Designing a minibinder against Arabidopsis pyridoxal reductase

A site built largely from loops, with aromatic and aliphatic side chains interspersed among polar groups, poses a chemical problem: a binder has to cover the greasy surface while compensating the polar atoms it strips of water. The site here lay on chloroplastic pyridoxal reductase (PLR1) from Arabidopsis thaliana.

Target sequence: CSNNTSNITTFKPLKLPLFWPWQKVKMGPLSVSPMGFGTWAWGNQLLWGYQTSMDDQLQQAFELALENGINLFDTADSYGTGRLNGQSERLLGKFIKESQGLKGKQNEVVVATKFAAYPWRLTSGQFVNACRASLDRLQIDQLGIGQLHWSTASYAPLQELVLWDGLVQMYEKGLVRAVGVSNYGPQQLVKIHDYLKTRGVPLCSAQVQFSLLSMGKEQLEIKSICDELGIRLISYSPLGLGMLTGKYSSSKLPTGPRSLLFRQILPGLEPLLLALSEIAKKRGKTMPQVAINWCICKGTVPIPGIKSVRHVEDNLGALGWKLTNDEQLQLEYAAKESPKSMIQNIFQTR

Starting 93-residue minibinder: MKIRVEIRVESDDPEVLRYIALLIKWLVEEISKKYGVKVEVEIEERDGELRIRVEIEGDNPEALEKALMELLFRIMYLALELGAEVEIRIERE

The predicted pose of the binder on its target:
């Protein structure tokens, strides 16, 4: 007689989480994982080599992030080139809808998207319609965070007021749970915060380039303002487009246009890369994990990109531990001694 | 000293291409002022493509390199933010 022992197989071993629930961070009314993931590579053929044949692996990487407690995913309505315009949002929506682990719980994922400040978006109604188009591509009824992608203050300040009114309307209509901005410098960040406050709308997040390669005076001022005003800073490019990974050198450059930047910046980064390598070896971690952990230790929420299952596996290792204060100071001193750093996005204001 | 930069930008949306052209013209003028270099730009638009030729000229090699670095960084982030394909070629004399 065959003995059926399948009852043993219904009992799964206990898995320890990468981070505990009390390690989630507040972002206005939202509770988000201490790290999120960015989807800017989804539909970007030149910089990141996206092809539609990669979609199954991207879906597996998305599921891996979810299984490990990540609930923040950042996208934008401008992500995707040519016929792939909006592809980043469509893929994210597809993966959320198809996820078996989220069945009945799709609203527990915090979707953050960004609405481009295109010059043809000239009324608040047009900006609200951009939000509705994003919701349609994502196949969801409400965003976690709706973000103005950049300020128009430098060239179209009257347009900017219209876009701010659009954010107010998105919030009042319940299209977004929270409102944020991206690429706002210190002065403009205070201005939008005050504008929204007088209209009963909290500014919950600000997203800028922030990393060991992007922590200069202006970026630190933005961080300080965020702390003072209760705005959560989201750090994009936490690995400096790959410069902090330890994978490249003057004799081993990435393909494509990044090689031009790496050739100019990498030779000056030796003190920082050495400090990263030494700490990584000491802690049994990778250099990317140390660099991302540093962002978390500064109180920001980093959003490294999703490119493959392997990259997500590595980035998840940034969770569950903290750099000591001495290790953080060591990295910061090494970063300040490096003669070159990342240049800010064209759209970052004063 | 001269540095020539050729930039190709592709998009199916002609409004995005025109917007990129405006932003690059603005960027080039800001770089010229900031680093004290002479910058000339020519832009051709053709069937979903911009061809942009930039010449950066000056007497200070450090200023020329800083100007080139800023141009490259800002164009790459511009292409990322606007969902445009970009190729860049650099020719030094």
């Amino acid at each position: 007689c065959s003995n059926n022992t399948s009852n043993i197989t219904t009992f799964k071993p206990l898995k320890l989480p990468l981070f505990w629930p009390w390690q989630k961070v507040k972002m206005g009314p939202l509770s988000v994982s201490p790290m999120g993931f960015g989807t800017w590579a989804w539909g970007n053929q030149l910089l990141w080599g996206y092809q539609t044949s990669m979609d199954d692996q991207l879906q597996q990487a998305f599921e891996l992030a979810l299984e490990n407690g990540i609930n923040l995913f950042d996208t934008a309505d401008s992500y995707g080139t040519g016929r792939l315009n909006g592809q980043s949002e469509r893929l994210l929506g597809k993966f959320i809808k198809e996820s078996q682990g989220l069945k009945g719980k799709q609203n527990e994922v915090v979707v953050a998207t960004k609405f481009a400040a295109y010059p043809w978006r000239l009324t608040s109604g047009q900006f609200v319609n951009a939000c509705r188009a994003s919701l349609d591509r994502l196949q969801i009824d409400q965003l976690g965070i709706g973000q103005l992608h950049w300020s128009t203050a430098s060239y179209a300040p009257l347009q900017e007021l219209v876009l701010w009114d659009g954010l107010v309307q998105m919030y009042e209509k319940g299209l977004v749970r929270a409102v944020g901005v991206s690429n706002y410098g210190p002065q403009q960040l205070v201005k939008i915060h005050d504008y929204l406050k007088t209209r009963g709308v909290p500014l919950c997040s600000a997203q800028v380039q922030f990393s060991l390669l992007s922590m200069g005076k202006e970026q630190l001022e933005i961080k300080s303002i965020c702390d003072e005003l209760g705005i959560r800073l989201i750090s994009y490019s936490p690995l400096g487009l790959g410069m902090l990974t330890g994978k490249y050198s003057s004799s081993k450059l990435p393909t494509g246009p990044r090689s031009l930047l790496f050739r100019q910046i990498l030779p000056g980064l030796e003190p920082l890369l050495l400090a990263l390598s030494e700490i990584a070896k000491k802690r049994g971690k990778t250099m990317p994990q140390v660099a991302i952990n540093w962002c978390i230790c500064k109180g920001t929420v980093p959003i490294p990109g999703i490119k493959s299952v392997r990259h997500v596996e590595d980035n998840l290792g940034a969770l569950g531990w903290k750099l000591t204060n001495d290790e953080q100071l060591q990295l910061e001193y090494a970063a300040k001694e490096s003669p070159k750093s990342m240049i800010q996005n064209i759209f970052q204001t004063r | 000293m001269k540095i020539r930069v050729e930039i190709r930008v592709e998009s199916d949306d002609p409004e995005v291409l025109r917007y990129i052209a405006l932003l690059i013209k603005w960027l080039v003028e800001e770089i010229s002022k900031k680093y004290g270099v002479k910058v000339e730009v020519e832009i051709e638009e053709r069937d979903g493509e911009l061809r942009i030729r930039v010449e950066i000229e000056g007497d200070n090699p450090e200023a020329l390199e800083k100007a080139l670095m800023e141009l490259l960084f800002r164009i790459m982030y511009l292409a990322l933010e606007l969902g445009a394909e970009v190729e860049i070629r650099i020719e030094r004399e």

All structures and outcomes came from computational prediction, and none from an assay. Each round mutated the parent sequence, meaning the best design so far.

Round 1 made Glu70Met in the binder's second helix, where the glutamate lay against target Ile343. Benchmarked against the parent sequence, the variant ranked higher for predicted binding and was carried forward. The methionine only grazed Ile343, and binder Arg74 lost its hydrogen bond to the backbone of target Asn345, so contacts did not explain the gain. Removing a charge beside a hydrophobic residue may have helped.

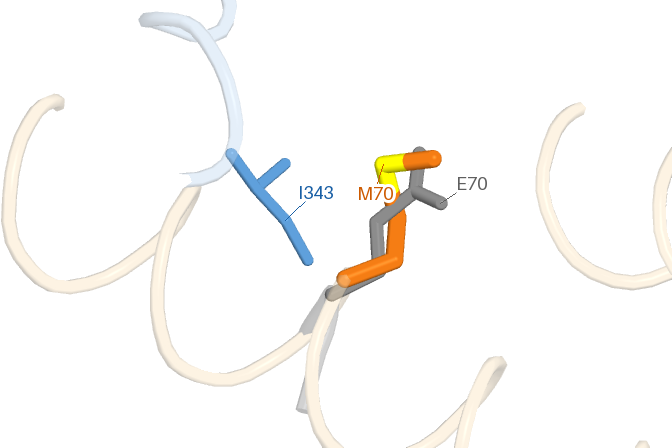
Glu70Met beside target Ile343, with the old side chain gray, the new one orange and the target blue. Here and below, any dashes link polar atoms that lie close in one sampled model; the text follows the consensus of the predictions, so the two can differ.

Round 2 tried Met69Glu/Met70Glu/Arg89Glu. Binder Met69 rested on target Gln264, while Arg89, on the binder's fourth strand, had no lasting contact. With these mutations introduced, predicted binding held steady, and the parent sequence stayed. Glu69 formed a salt bridge with target Lys340, a gain that the return of Glu70 may have cancelled.

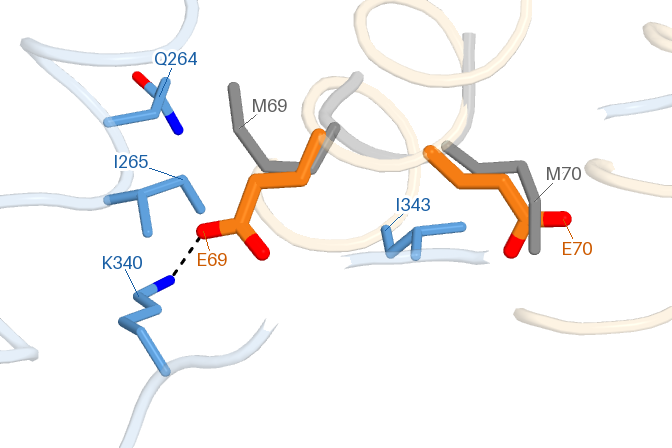
Met69Glu and Met70Glu with target Gln264, Ile265, Lys340 and Ile343.

Round 3 tested Met69Glu/Met70Glu/Leu72Met, replacing a second-helix leucine that touched target Leu261. Versus the parent sequence, the variant was predicted to bind worse and was dropped. Met72 met target Leu260 instead. The branched leucine perhaps fitted this hydrophobic patch better, though it was not changed alone.

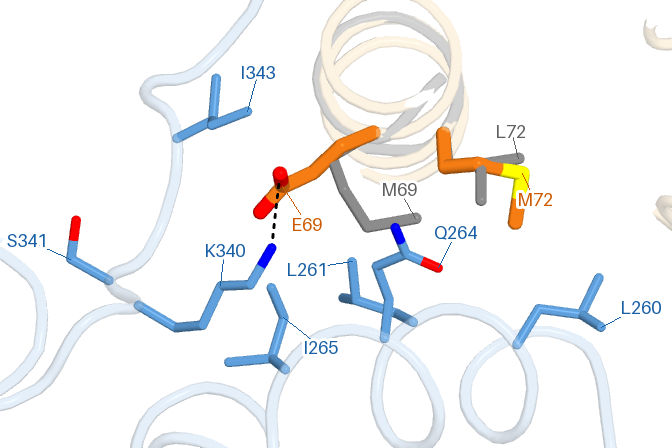
Met69Glu and Leu72Met near target Leu260, Leu261, Ile265 and Lys340.

Round 4 made Leu82Asn, late in the second helix, where leucine nestled against target Tyr118 and Trp150. The variant's predicted binding fell far short of the parent sequence, and it was discarded. No reliable bound arrangement emerged, so new contacts could not be read. A polar amide was probably a poor substitute against two aromatic rings.

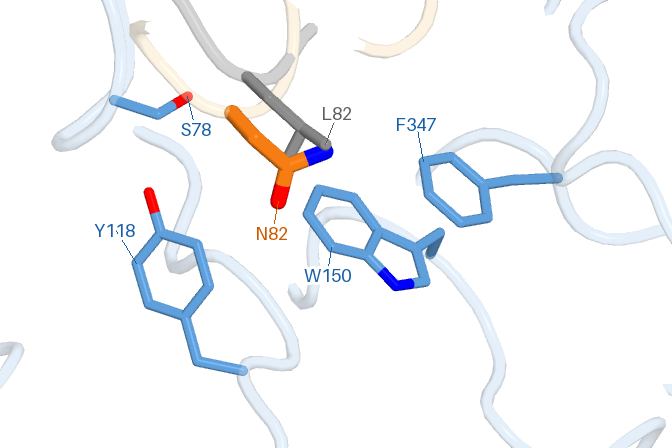
Leu82Asn with target Ser78, Tyr118, Trp150 and Phe347.

Round 5 tried Met69Glu/Met70Glu/Phe73Tyr. The second-helix phenylalanine sat among target Leu261, Ile265, Met342 and Ile343. The resulting binder was predicted to grip about as firmly as the parent sequence, which was retained. Tyr73 hydrogen-bonded to target Gln209 and the Ile343 backbone but left Ile265, and binder Leu72 lost target Leu261. The new bonds may only have repaid those losses and the cost of burying a hydroxyl.

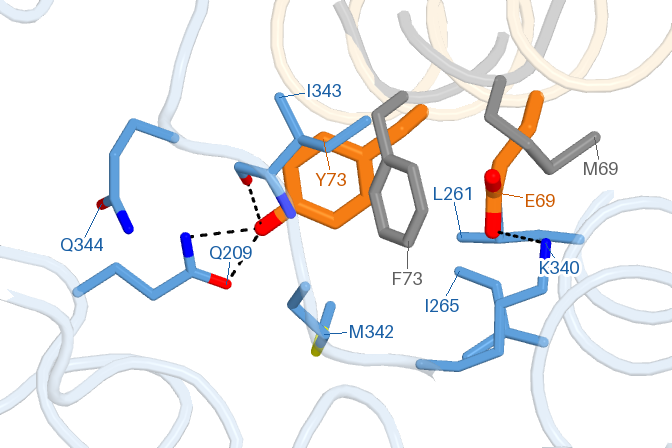
Phe73Tyr and Met69Glu with target Gln209, Leu261, Lys340 and Ile343.

Round 6 tested Met69Glu/Met70Glu/Leu80Trp, where the second-helix leucine contacted target Trp40, Leu47 and Trp48. The mutations produced looser modelled binding than the parent sequence and were set aside. Trp80 lost target Trp48 but reached Pro257, Arg258 and Leu261, while binder Asp12 and Val16 lost contacts elsewhere. The bulky ring may have shifted the whole binder.

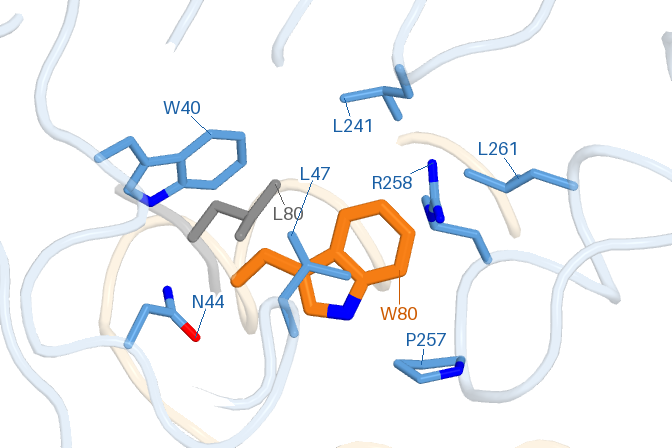
Leu80Trp among target Trp40, Leu47, Pro257, Arg258 and Leu261.

Round 7 made Met69Glu alone, replacing the methionine beside target Gln264. Measured against the parent sequence, it ranked higher for predicted binding and was adopted alongside Met70. Glu69 kept that contact, added target Ile265 and formed the salt bridge with Lys340, while binder Glu65 gained a hydrogen bond to target Gln264. Charge pairing was the likely benefit, apparently masked earlier by Glu70.

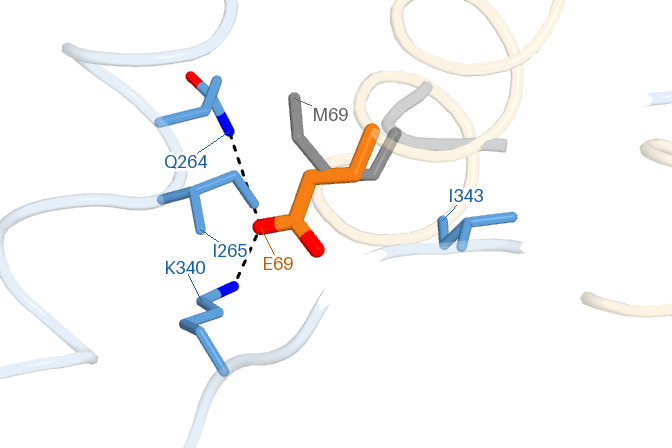
Met69Glu with target Gln264, Ile265, Lys340 and Ile343.

Round 8 tried Ser11Thr/Met70Glu. The loop serine had no stable partner, and the methionine now rested on target Ile343. When the pair was introduced, predicted binding declined, so it was rejected. Thr11 merely brushed target Gly82, and Glu70 still touched Ile343, but binder Glu65 and Glu69 both lost target Gln264. Given round 1, Glu70 was the likelier cause.

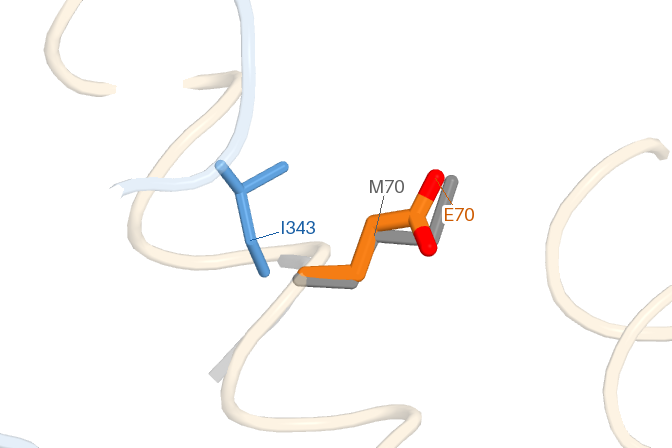
Met70Glu beside target Ile343.

Round 9 tested Met70Glu/Leu80Arg, again replacing the leucine against target Trp40, Leu47 and Trp48. Versus the parent sequence, it was expected to bind worse and was not kept. Arg80 touched target Trp40 and Tyr236 but lost Leu47 and Trp48. A charge may have suited this greasy patch poorly, although Glu70 alone could have explained the decline.

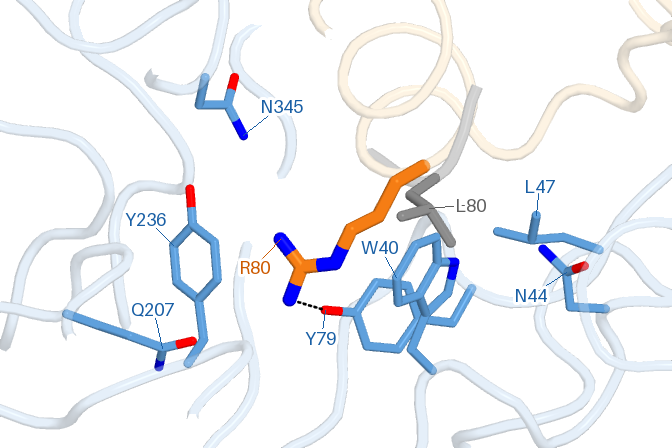
Leu80Arg near target Trp40, Leu47 and Tyr236.

Round 10 made Met70Glu/Tyr77Phe. The second-helix tyrosine lay among target residues including Trp40, Tyr236 and Met342, and hydrogen-bonded to Gln209 and Ser237. In predicted binding the variant underperformed the parent sequence by a wide margin and was dropped. Phe77 kept most ring contacts but lost Tyr236 and both hydrogen bonds. The fall exceeded that of other Glu70 variants, suggesting that the hydroxyl mattered, though Tyr77Phe was not tested alone.

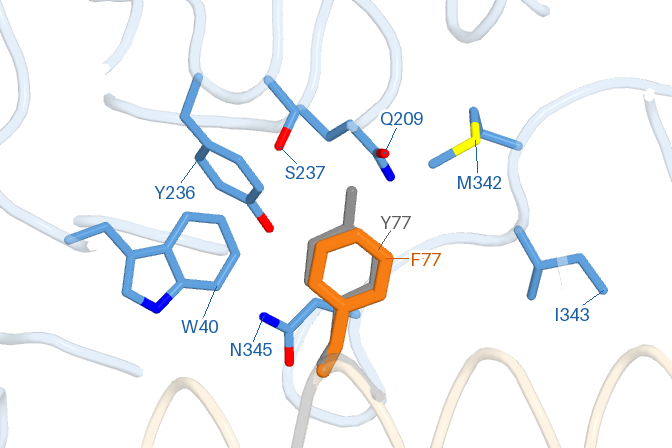
Tyr77Phe with target Trp40, Gln209, Tyr236 and Ser237.

Round 11 tried Trp26Arg/Glu85Asp. The first-helix tryptophan touched target Ile346, and the fourth-strand glutamate hydrogen-bonded to target Thr81 and the backbone of Gln45 and Leu46. This yielded a binder predicted to grip slightly more firmly, which became the parent sequence. Arg26 lay against target Tyr155, and Asp85 kept the bonds to Leu46 and Thr81. Arginine may have suited the aromatic ring, or the shorter acid may have been easier to hold still, but their effects were not separated.

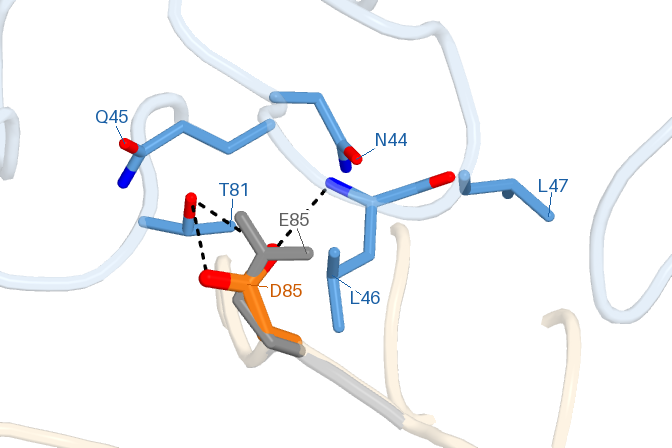
Glu85Asp with target Gln45, Leu46 and Thr81.

Round 12 tested Tyr19Phe/Met76Leu. The first-helix tyrosine touched target Tyr118 and Pro119 and hydrogen-bonded to Trp150 and Tyr155; the second-helix methionine touched target Leu47, Pro257 and Leu261. The pair produced computed binding equivalent to the parent sequence, which stayed. Phe19 lost both bonds but reached target Phe347, and Leu76 gave up Leu47. New hydrophobic contact perhaps offset the losses.

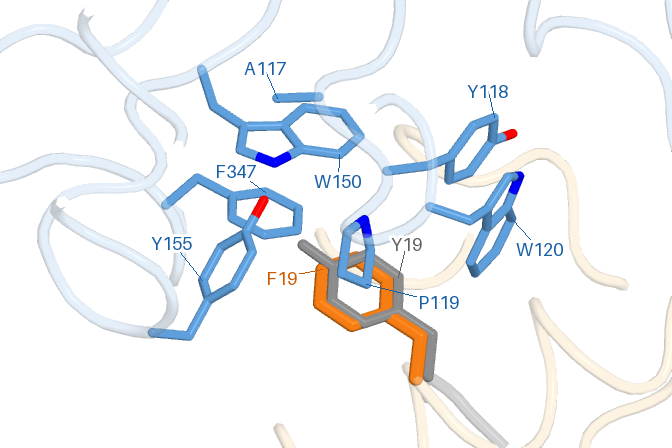
Tyr19Phe among target Tyr118, Pro119, Trp150, Tyr155 and Phe347.

Round 13 made Tyr19Phe/Leu22Met, changing the same tyrosine and a first-helix leucine without a consistent target contact. Benchmarked against the parent sequence, it ranked about equally for predicted binding and was not adopted. Phe19 kept the tyrosine's neighbours, without hydrogen bonds, and added target Phe347, while Met22 reached target Tyr155. The ring seemed to matter more than its hydroxyl.

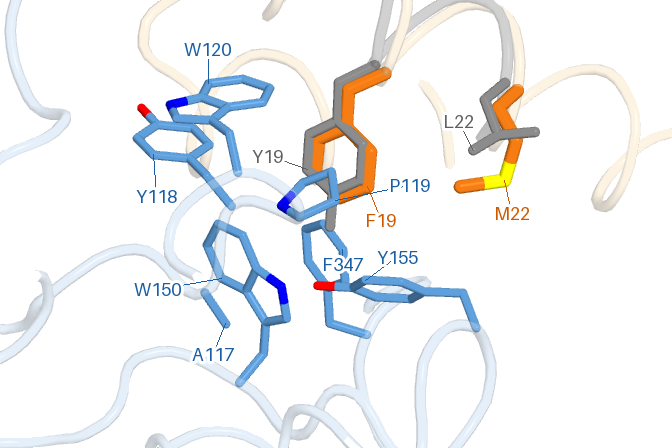
Tyr19Phe and Leu22Met with target Tyr118, Trp150, Tyr155 and Phe347.

Round 14 changed that unengaged leucine alone, as Leu22Met. With it introduced, predicted binding held steady, and the parent sequence remained. Met22 again touched target Tyr155, apparently to little effect, which implied that Tyr19Phe had also been roughly neutral.

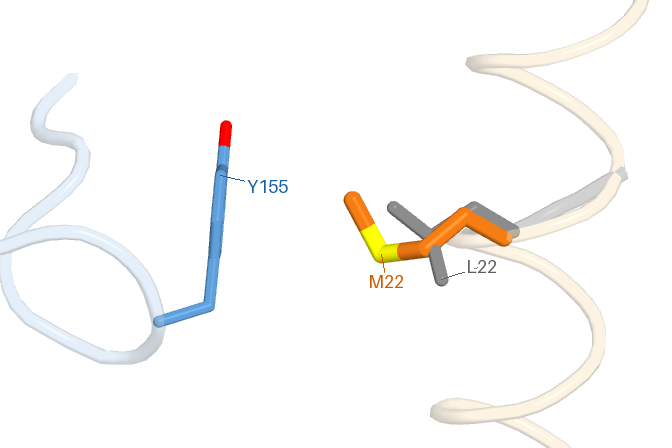
Leu22Met beside target Tyr155.

The best design carried Trp26Arg/Met69Glu/Glu70Met/Glu85Asp. It ranked far above the start for predicted binding, with a confidently modelled interface.

Final sequence: MKIRVEIRVESDDPEVLRYIALLIKRLVEEISKKYGVKVEVEIEERDGELRIRVEIEGDNPEALEKALEMLLFRIMYLALELGADVEIRIERE

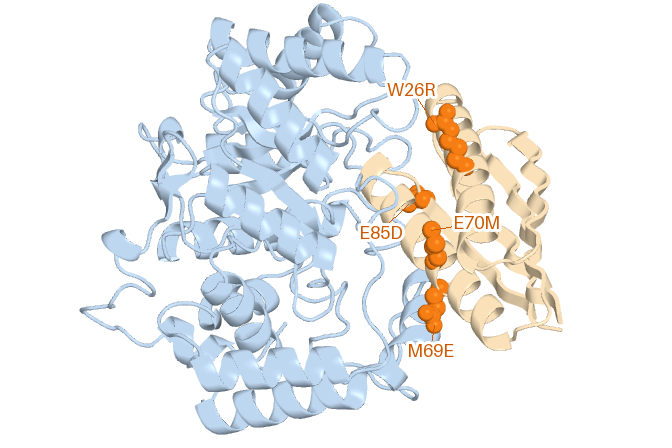
The final complex, with the target pale blue, the binder pale orange and side chains that differ from the start as orange spheres.

Overall, the predictions favored an interface carried by the binder's second helix: tyrosine at 77 to bond with target Gln209 and Ser237, hydrophobic leucine at 82 against target Trp150, glutamate at 69 facing target Lys340, and uncharged methionine at 70. Less directly, they supported leucines at binder positions 72 and 80, and slightly preferred Arg26 with Asp85. Binder positions 19 and 73 appeared to accept either phenylalanine or tyrosine. The choices to avoid were asparagine at 82, glutamate at 70 and probably phenylalanine at 77, with weaker evidence against methionine at 72 and bulk or charge at 80.